Q: The target is a DUF7344 domain-containing protein from Halobacteria.

Target sequence: MVALNTVFDLLRKERRRYALYHLDQQEGTVPIEELTEQVARWEDDSEDEPTTEEYERVELSLHHTHLPKTANAEFIEYDAEAGEVNVRGTPAEFEAVLTIAEVLEDGGRSE

Starting binder: SSAAELAAFLIPFIILYLLARYYKRKNGKVTITIEDDDDETEVEFDDEDSDNVLLDYVFSYFYYYYKKYYNQ

Structure prediction before any mutation:
């Protein structure tokens, strides 16, 4: 069981939310490079691919700030040396809030 | 029950976000007050701010609210 304030803390930043949406969709271990690509694309609403500079900025932010923050949750493991994130046993309340956030965020962007 | 408790915590979150988004879209701006310990901070959102930035602050509002009640 995870406290709701921890759930809200993890979801306070848009970039962190995008990372968590992707981690929730994947099975097993996710490389930071894959996570960076997905996050950069969701943040960039243009039809063009994000620039190399943008990918690098997103990766540095995930590596130094966001992924260590997510590792405060016991169900998320971040191996910085391997560049991999693993999610196990996601609590039901986290899944519920994450799903609601994703729906609200997608609805805001599309509508 | 556990479902009722979860709903009780999530319903105010959904309501606050949807109301804030509605007012922002209708009136061109909305203000959210974030309480941290002894002080309050007001944050104003206008049409130039994305709804995703608004979502960040709604999450922060509830983070500080529940932190006060769970981490006392």
């Amino acid at each position: 069981m995870v406290a709701l304030n921890t759930v809200f803390d993890l979801l306070r930043k848009e970039r962190r939310r995008y990372a968590l949406y992707h981690l929730d969709q994947q099975e097993g271990t996710v490389p930071i490079e894959e996570l960076t690509e997905q996050v950069a694309r969701w943040e960039d609403d243009s039809e063009d691919e994000p620039t190399t500079e943008e990918y690098e900025r997103v990766e540095l932010s995930l590596h130094h700030t966001h992924l260590p923050k997510t590792a405060n949750a016991e169900f998320i493991e971040y191996d910085a040396e391997a560049g991999e994130v693993n999610v196990r046993g996601t609590p039901a309340e986290f899944e519920a809030v994450l799903t609601i956030a994703e729906v609200l965020e997608d609805g805001g962007r599309s509508e | 029950s556990s479902a009722a408790e979860l709903a009780a915590f999530l319903i105010p979150f959904i309501i606050l976000y949807l109301l804030a988004r509605y007012y922002k879209r209708k009136n061109g701006k909305v203000t959210i007050t974030i309480e941290d310990d002894d002080d309050e901070t007001e944050v104003e959102f206008d049409d130039e701010d994305s709804d995703n930035v608004l979502l960040d602050y709604v999450f922060s509002y509830f983070y500080y609210y529940y932190k006060k009640y769970y981490n006392q």

All structures and binding outcomes here are computed predictions, not measurements.

Does the binder mutant L18Y/D51A weaken or strengthen binding?

A: It weakens predicted binding, so the starting design stays. Binder L18 and D51 originally just graze target L104 and G108, respectively. The mutant cannot be placed reliably on the target, and those faint contacts don't explain why.

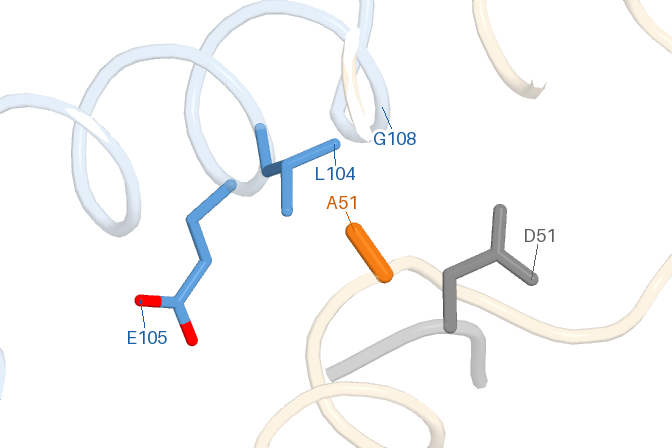
D51A near target L104, E105 and G108, with the old side chain gray, the new one orange and target residues blue. In every panel, a dashed line is a polar contact in that particular model; the discussion ignores those that don't recur across predictions.

Q: Is L10Y/R21K a stronger binder, a weaker one, or unchanged?

A: A weaker one in the prediction, with no dependable pose. Binder L10 originally rests against target V97 and I100, while binder R21 skims target L104, G107 and G108. Tyrosine may be too bulky for the leucine's hydrophobic patch, though either mutation could be responsible.

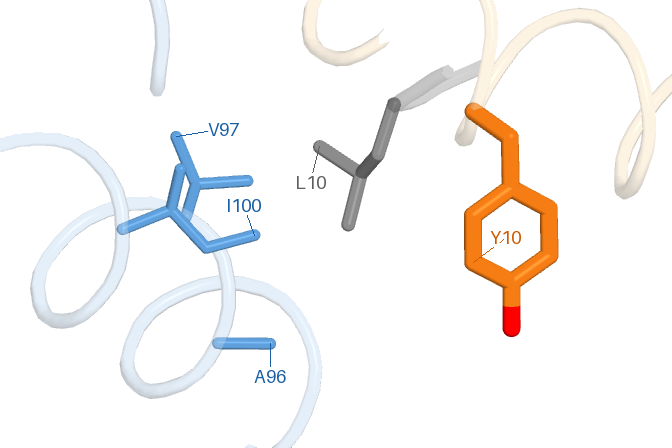
L10Y beside target A96, V97 and I100.

Q: Does I14L/D56W lose or gain affinity relative to the best design so far?

A: It loses predicted affinity, and its placement is uncertain. Binder I14 originally touches target I100. Binder D56 lies against target R12, K13 and E14, hydrogen-bonds to the E14 backbone and forms a salt bridge with R17. Large, uncharged tryptophan probably cannot fill that role, although I14L may contribute.

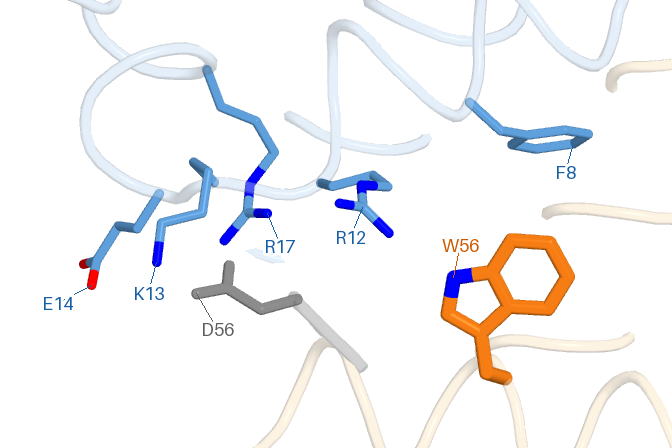
D56W laid onto the earlier pose, with target F8, R12, K13, E14 and R17.

Q: Does N52S/S60E weaken or strengthen binding?

A: It strengthens modelled binding, and both mutations carry forward. At binder position 52, serine trades hydrogen bonds to target E14 and Y18 for one to E105, keeping the backbone hydrogen bond with R17. Binder S60 only brushes target R12, whereas glutamate packs against it and forms a salt bridge. That residue's hydrogen bond with binder Y64 disappears. The charge pairing plausibly helps, but neither mutation is tested alone.

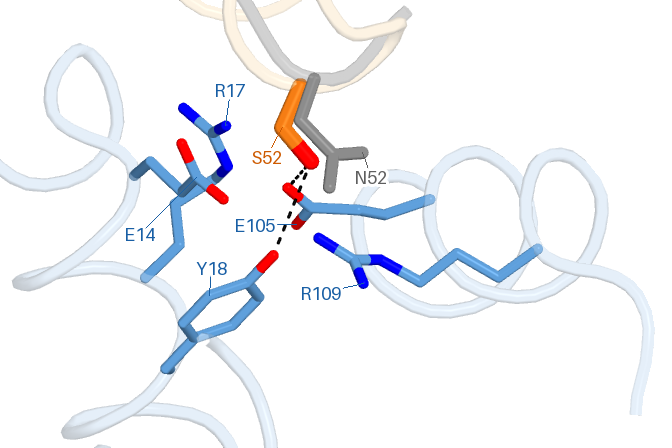
N52S among target E14, R17, Y18, E105 and R109.

Q: Where does R21M belong: stronger binder, weaker binder, or no change?

A: Weaker binder, as computed, so arginine stays. Methionine gives up the light contacts with target L104, G107 and G108. The helix also repacks: binder L10 leaves target F8 and V97 for I100, and binder F9 replaces binder F13 against target F8. This shift may matter more than the local loss.

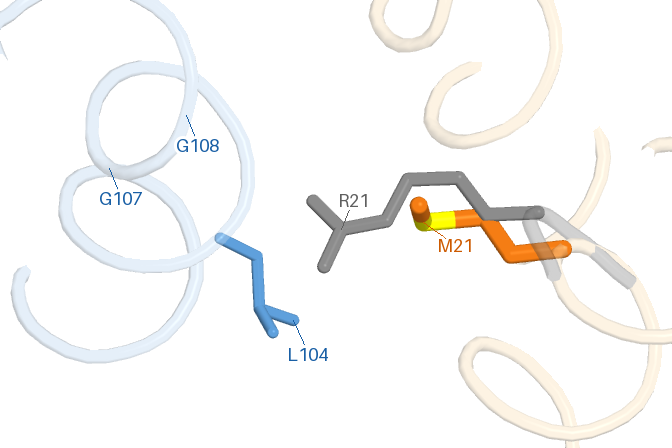
R21M near target L104, G107 and G108.

Q: Does D46T lose or gain affinity?

A: It gains predicted affinity and becomes the best design so far. Binder position 46 sits on a strand, where neither residue steadily touches the target. Binder R25 gains contact with target E111, so the benefit may be indirect, but its cause is unclear.

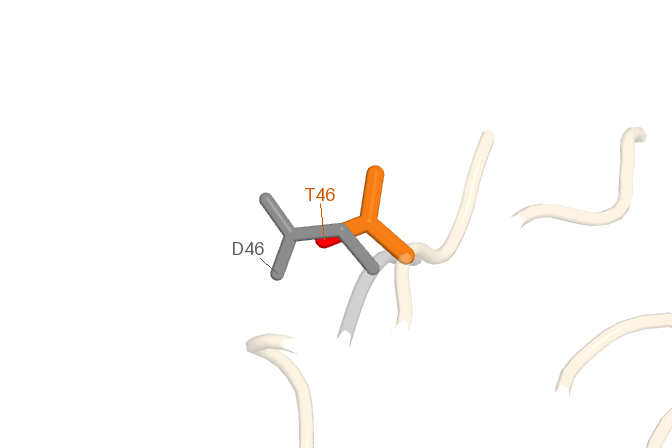
D46T, with no target residue close enough to draw.

Q: Does F59L weaken or strengthen binding?

A: It weakens predicted binding and is set aside. F59, on the binder's second helix, reaches target F8, L11, R12, R17, V97 and A101. The smaller leucine no longer reaches V97 or A101, which may leave the pocket underfilled in this design. Binder L10 also loses target F8.

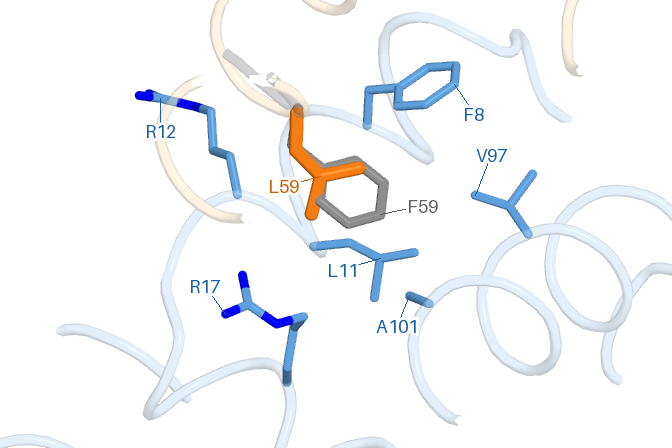
F59L among target F8, L11, R12, R17, V97 and A101.

Q: How would you class E44T/Y70F: stronger, weaker, or no change?

A: Essentially no change in predicted binding, so the best design so far stands. Binder position 44 makes no lasting target contact either way. Binder Y70 lies against target A3, L4 and N5, and phenylalanine loses those contacts, apparently at little net cost here.

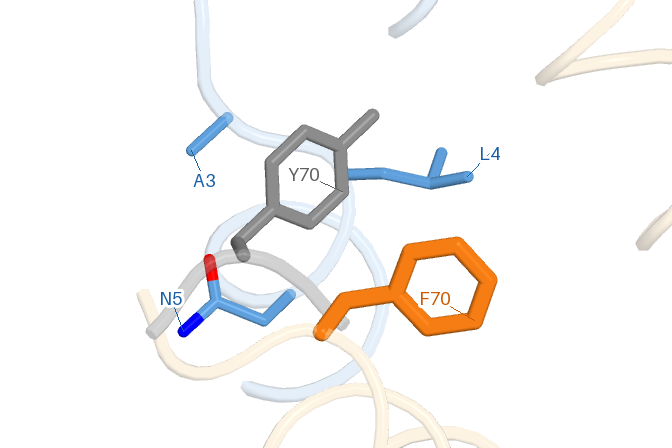
Y70F near target A3, L4 and N5.

Q: Does Y70F/N71L lose or gain affinity?

A: It loses affinity in the model. Binder F70 again lets go of the target, while L71 gains a contact with target N5 that asparagine lacks. Binder L6 also slips off target L4. Comparison with the previous mutant casts suspicion on N71L, but the two also differ by E44T.

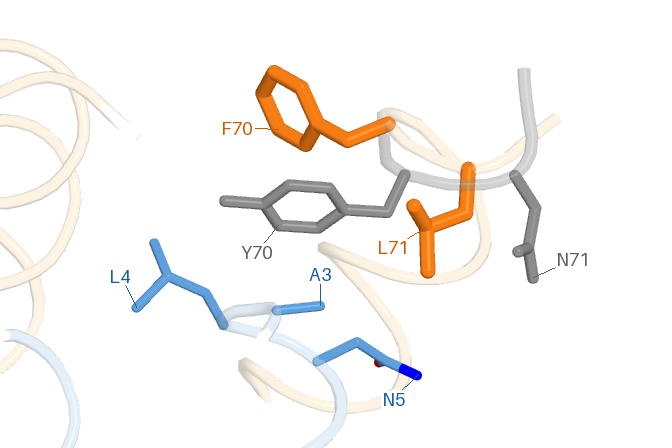
Y70F/N71L beside target A3, L4 and N5.

Q: Does L6Y/F59R weaken or strengthen binding?

A: It greatly weakens predicted binding, leaving no trustworthy pose. Binder L6 touches target L4 beforehand, and binder F59 fills a largely hydrophobic pocket flanked by target R12 and R17. Arginine there would probably bury a positive charge beside two others, though L6Y may share the blame.

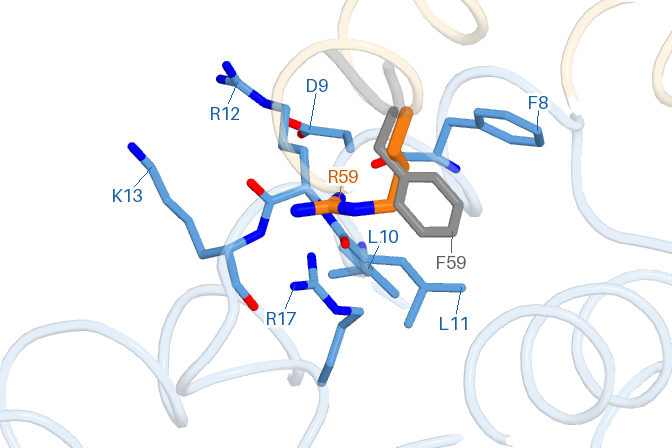
F59R laid onto the earlier pose, with target residues including F8, L11, R12 and R17.

Q: Is L6F/S52N/E60S stronger, weaker, or unchanged?

A: Weaker, by prediction, so it is dropped. With phenylalanine, binder position 6 moves from target L4 to E93, A96 and V97. The other two mutations restore starting residues, recovering hydrogen bonds to target E14 and Y18 but losing the E105 hydrogen bond and R12 salt bridge. Undoing that favorable pair is a plausible cause, though L6F confounds the comparison.

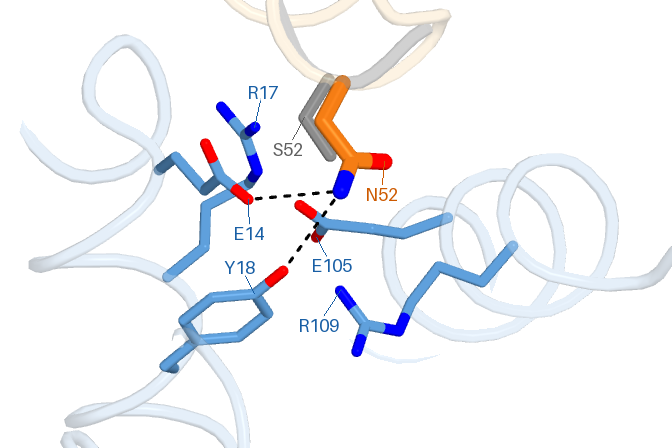
S52N among target E14, R17, Y18, E105 and R109.

Q: Does I15R/Y17F/Y63A lose or gain affinity?

A: It gains computed affinity, and all three mutations are kept. Binder position 15 has no steady target contact before or after. Binder F17 rests on target L104 as tyrosine does, suggesting the hydroxyl is dispensable. Alanine at binder position 63 keeps target F8 and D9 but releases N5 and R12, and binder E60 loses its salt bridge to target R12. These contacts don't readily explain the gain.

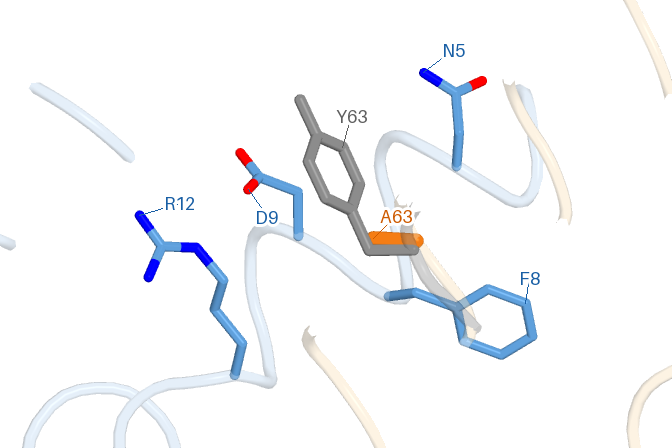
Y63A beside target N5, F8, D9 and R12.

Q: Does F59L/Y64V weaken or strengthen binding?

A: It strengthens predicted binding and becomes the best design so far. Binder L59 again falls short of target V97 and A101, and position 64 has no stable target contact with either residue. On the first helix, binder F9 gains target E93 and V97, while binder L10 trades target I100 for A96. Since F59L alone is unfavorable earlier, its effect seems to depend on Y64V or the mutations adopted in between.

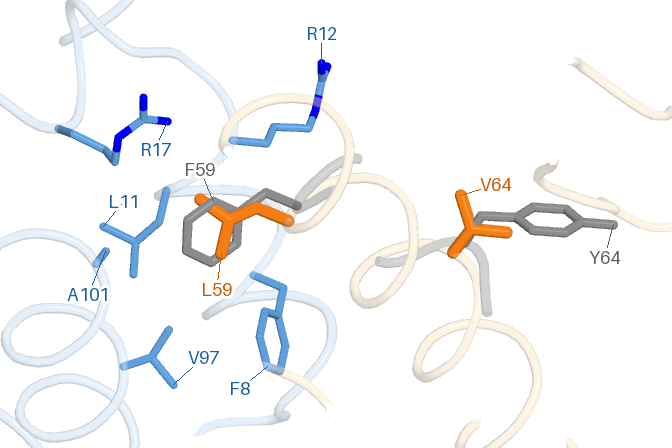
F59L/Y64V with target F8, L11, R12, R17, V97 and A101.

Q: Which bin fits L10V/I14L/D56E: stronger, weaker, or no change?

A: Weaker, as modelled. Binder position 10 shifts from target A96 and V97 to I100, and position 14 from target I100 to L104. Binder E56 forms a salt bridge with target K13 but loses aspartate's bonds to R17 and the E14 backbone. The longer acid may fit poorly, though the hydrophobic swaps could also hurt.

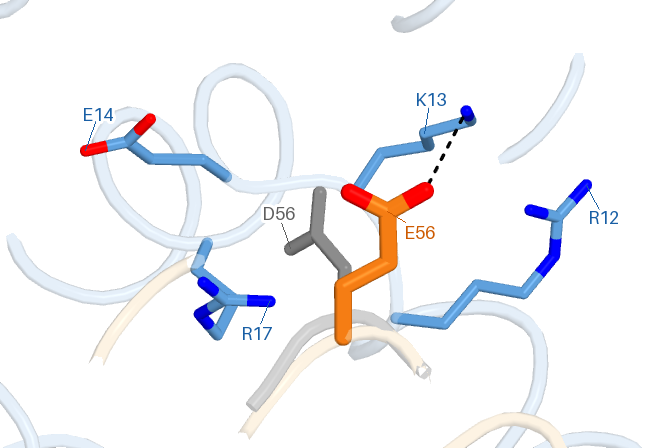
D56E among target R12, K13, E14 and R17.

Q: Does F17D/D56E lose or gain affinity?

A: It loses a great deal of predicted affinity and has no reliable placement. Besides altering the binder's D56 anchor, it puts a charge where binder F17 covers hydrophobic target L104. The previous mutant still docks with D56E, which suggests that F17D adds substantial harm.

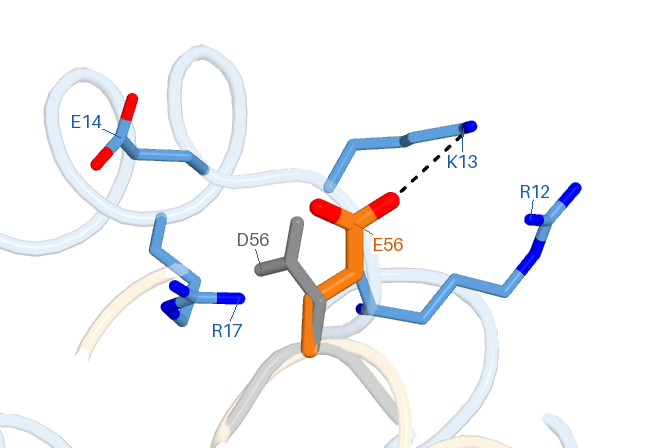
D56E near target R12, K13, E14 and R17.

Q: Does L6K/F13V weaken or strengthen binding?

A: It weakens computed binding. Binder L6 leans on target E93, but lysine finds no steady partner despite its complementary charge. Binder F13 spans target F8, V97 and I100, while valine reaches only F8. Reduced nonpolar packing at either position could account for the loss.

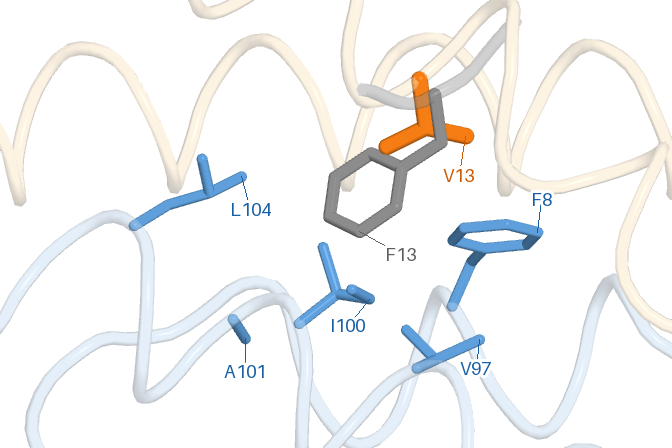
F13V among target F8, V97, I100, A101 and L104.

Q: Is L6N a stronger binder, a weaker one, or unchanged?

A: A weaker one by prediction, so leucine stays. Asparagine only grazes target A92 and E93, where leucine packs against E93, and binder R25 loses its salt bridge to target E111. Asparagine's polarity and lower helix propensity may both count against it.

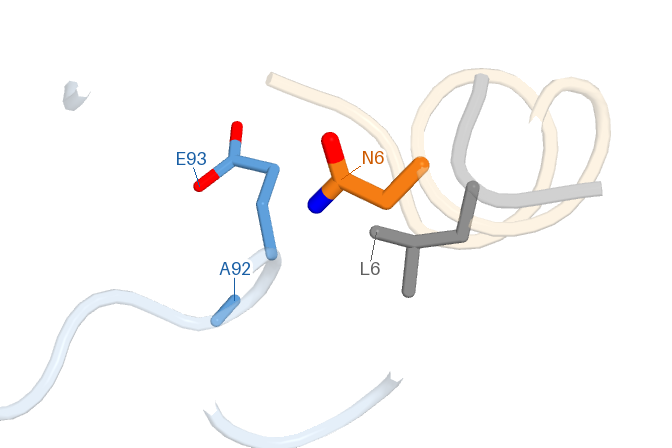
L6N beside target A92 and E93.

Q: Which design is best overall?

A: The one carrying I15R/Y17F/D46T/N52S/F59L/S60E/Y63A/Y64V. It is predicted to bind far better than the start, with a confidently modelled interface.

Its sequence: SSAAELAAFLIPFIRLFLLARYYKRKNGKVTITIEDDDDETEVEFTDEDSDSVLLDYVLEYFAVYYKKYYNQ

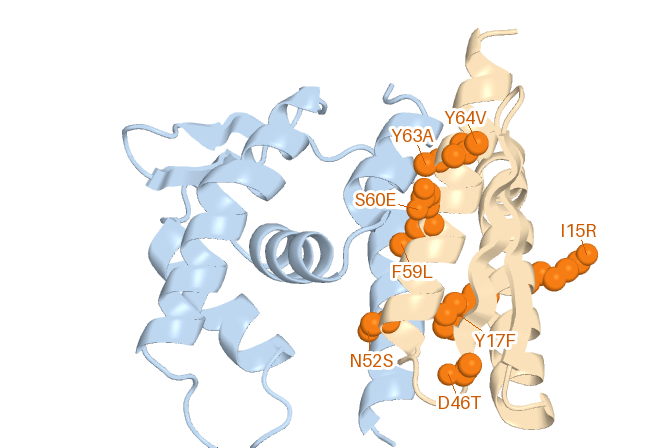
The final complex, with the target pale blue, the binder pale orange and side chains that differ from the start as orange spheres.

Q: What does this target want from a binder?

A: The predictions favor two helices with a broad hydrophobic face. On the first, binder F9, L10, F13, I14 and F17 cover target L4, F8, A96, V97, I100 and L104, and leucine is preferred at binder position 6. On the second, binder L55 meets target R17, A101 and E105, while binder F62, A63, Y66 and Y70 line the stretch from target A3 to D9. Binder position 59 suits a hydrophobic residue, phenylalanine or leucine depending on context.

The favored polar contacts are binder D56 with target R17 and the E14 backbone, binder S52 with target E105, and binder R25 with target E111. Binder E60, beside target R12, is favored together with binder S52. The predictions also prefer binder R21 and T46 despite their scant direct contact.

They disfavor mutants that put charge at binder positions 17 or 59, shrink F13, or replace L6, L10, I14 or D56, although most of those warnings come from combined mutations.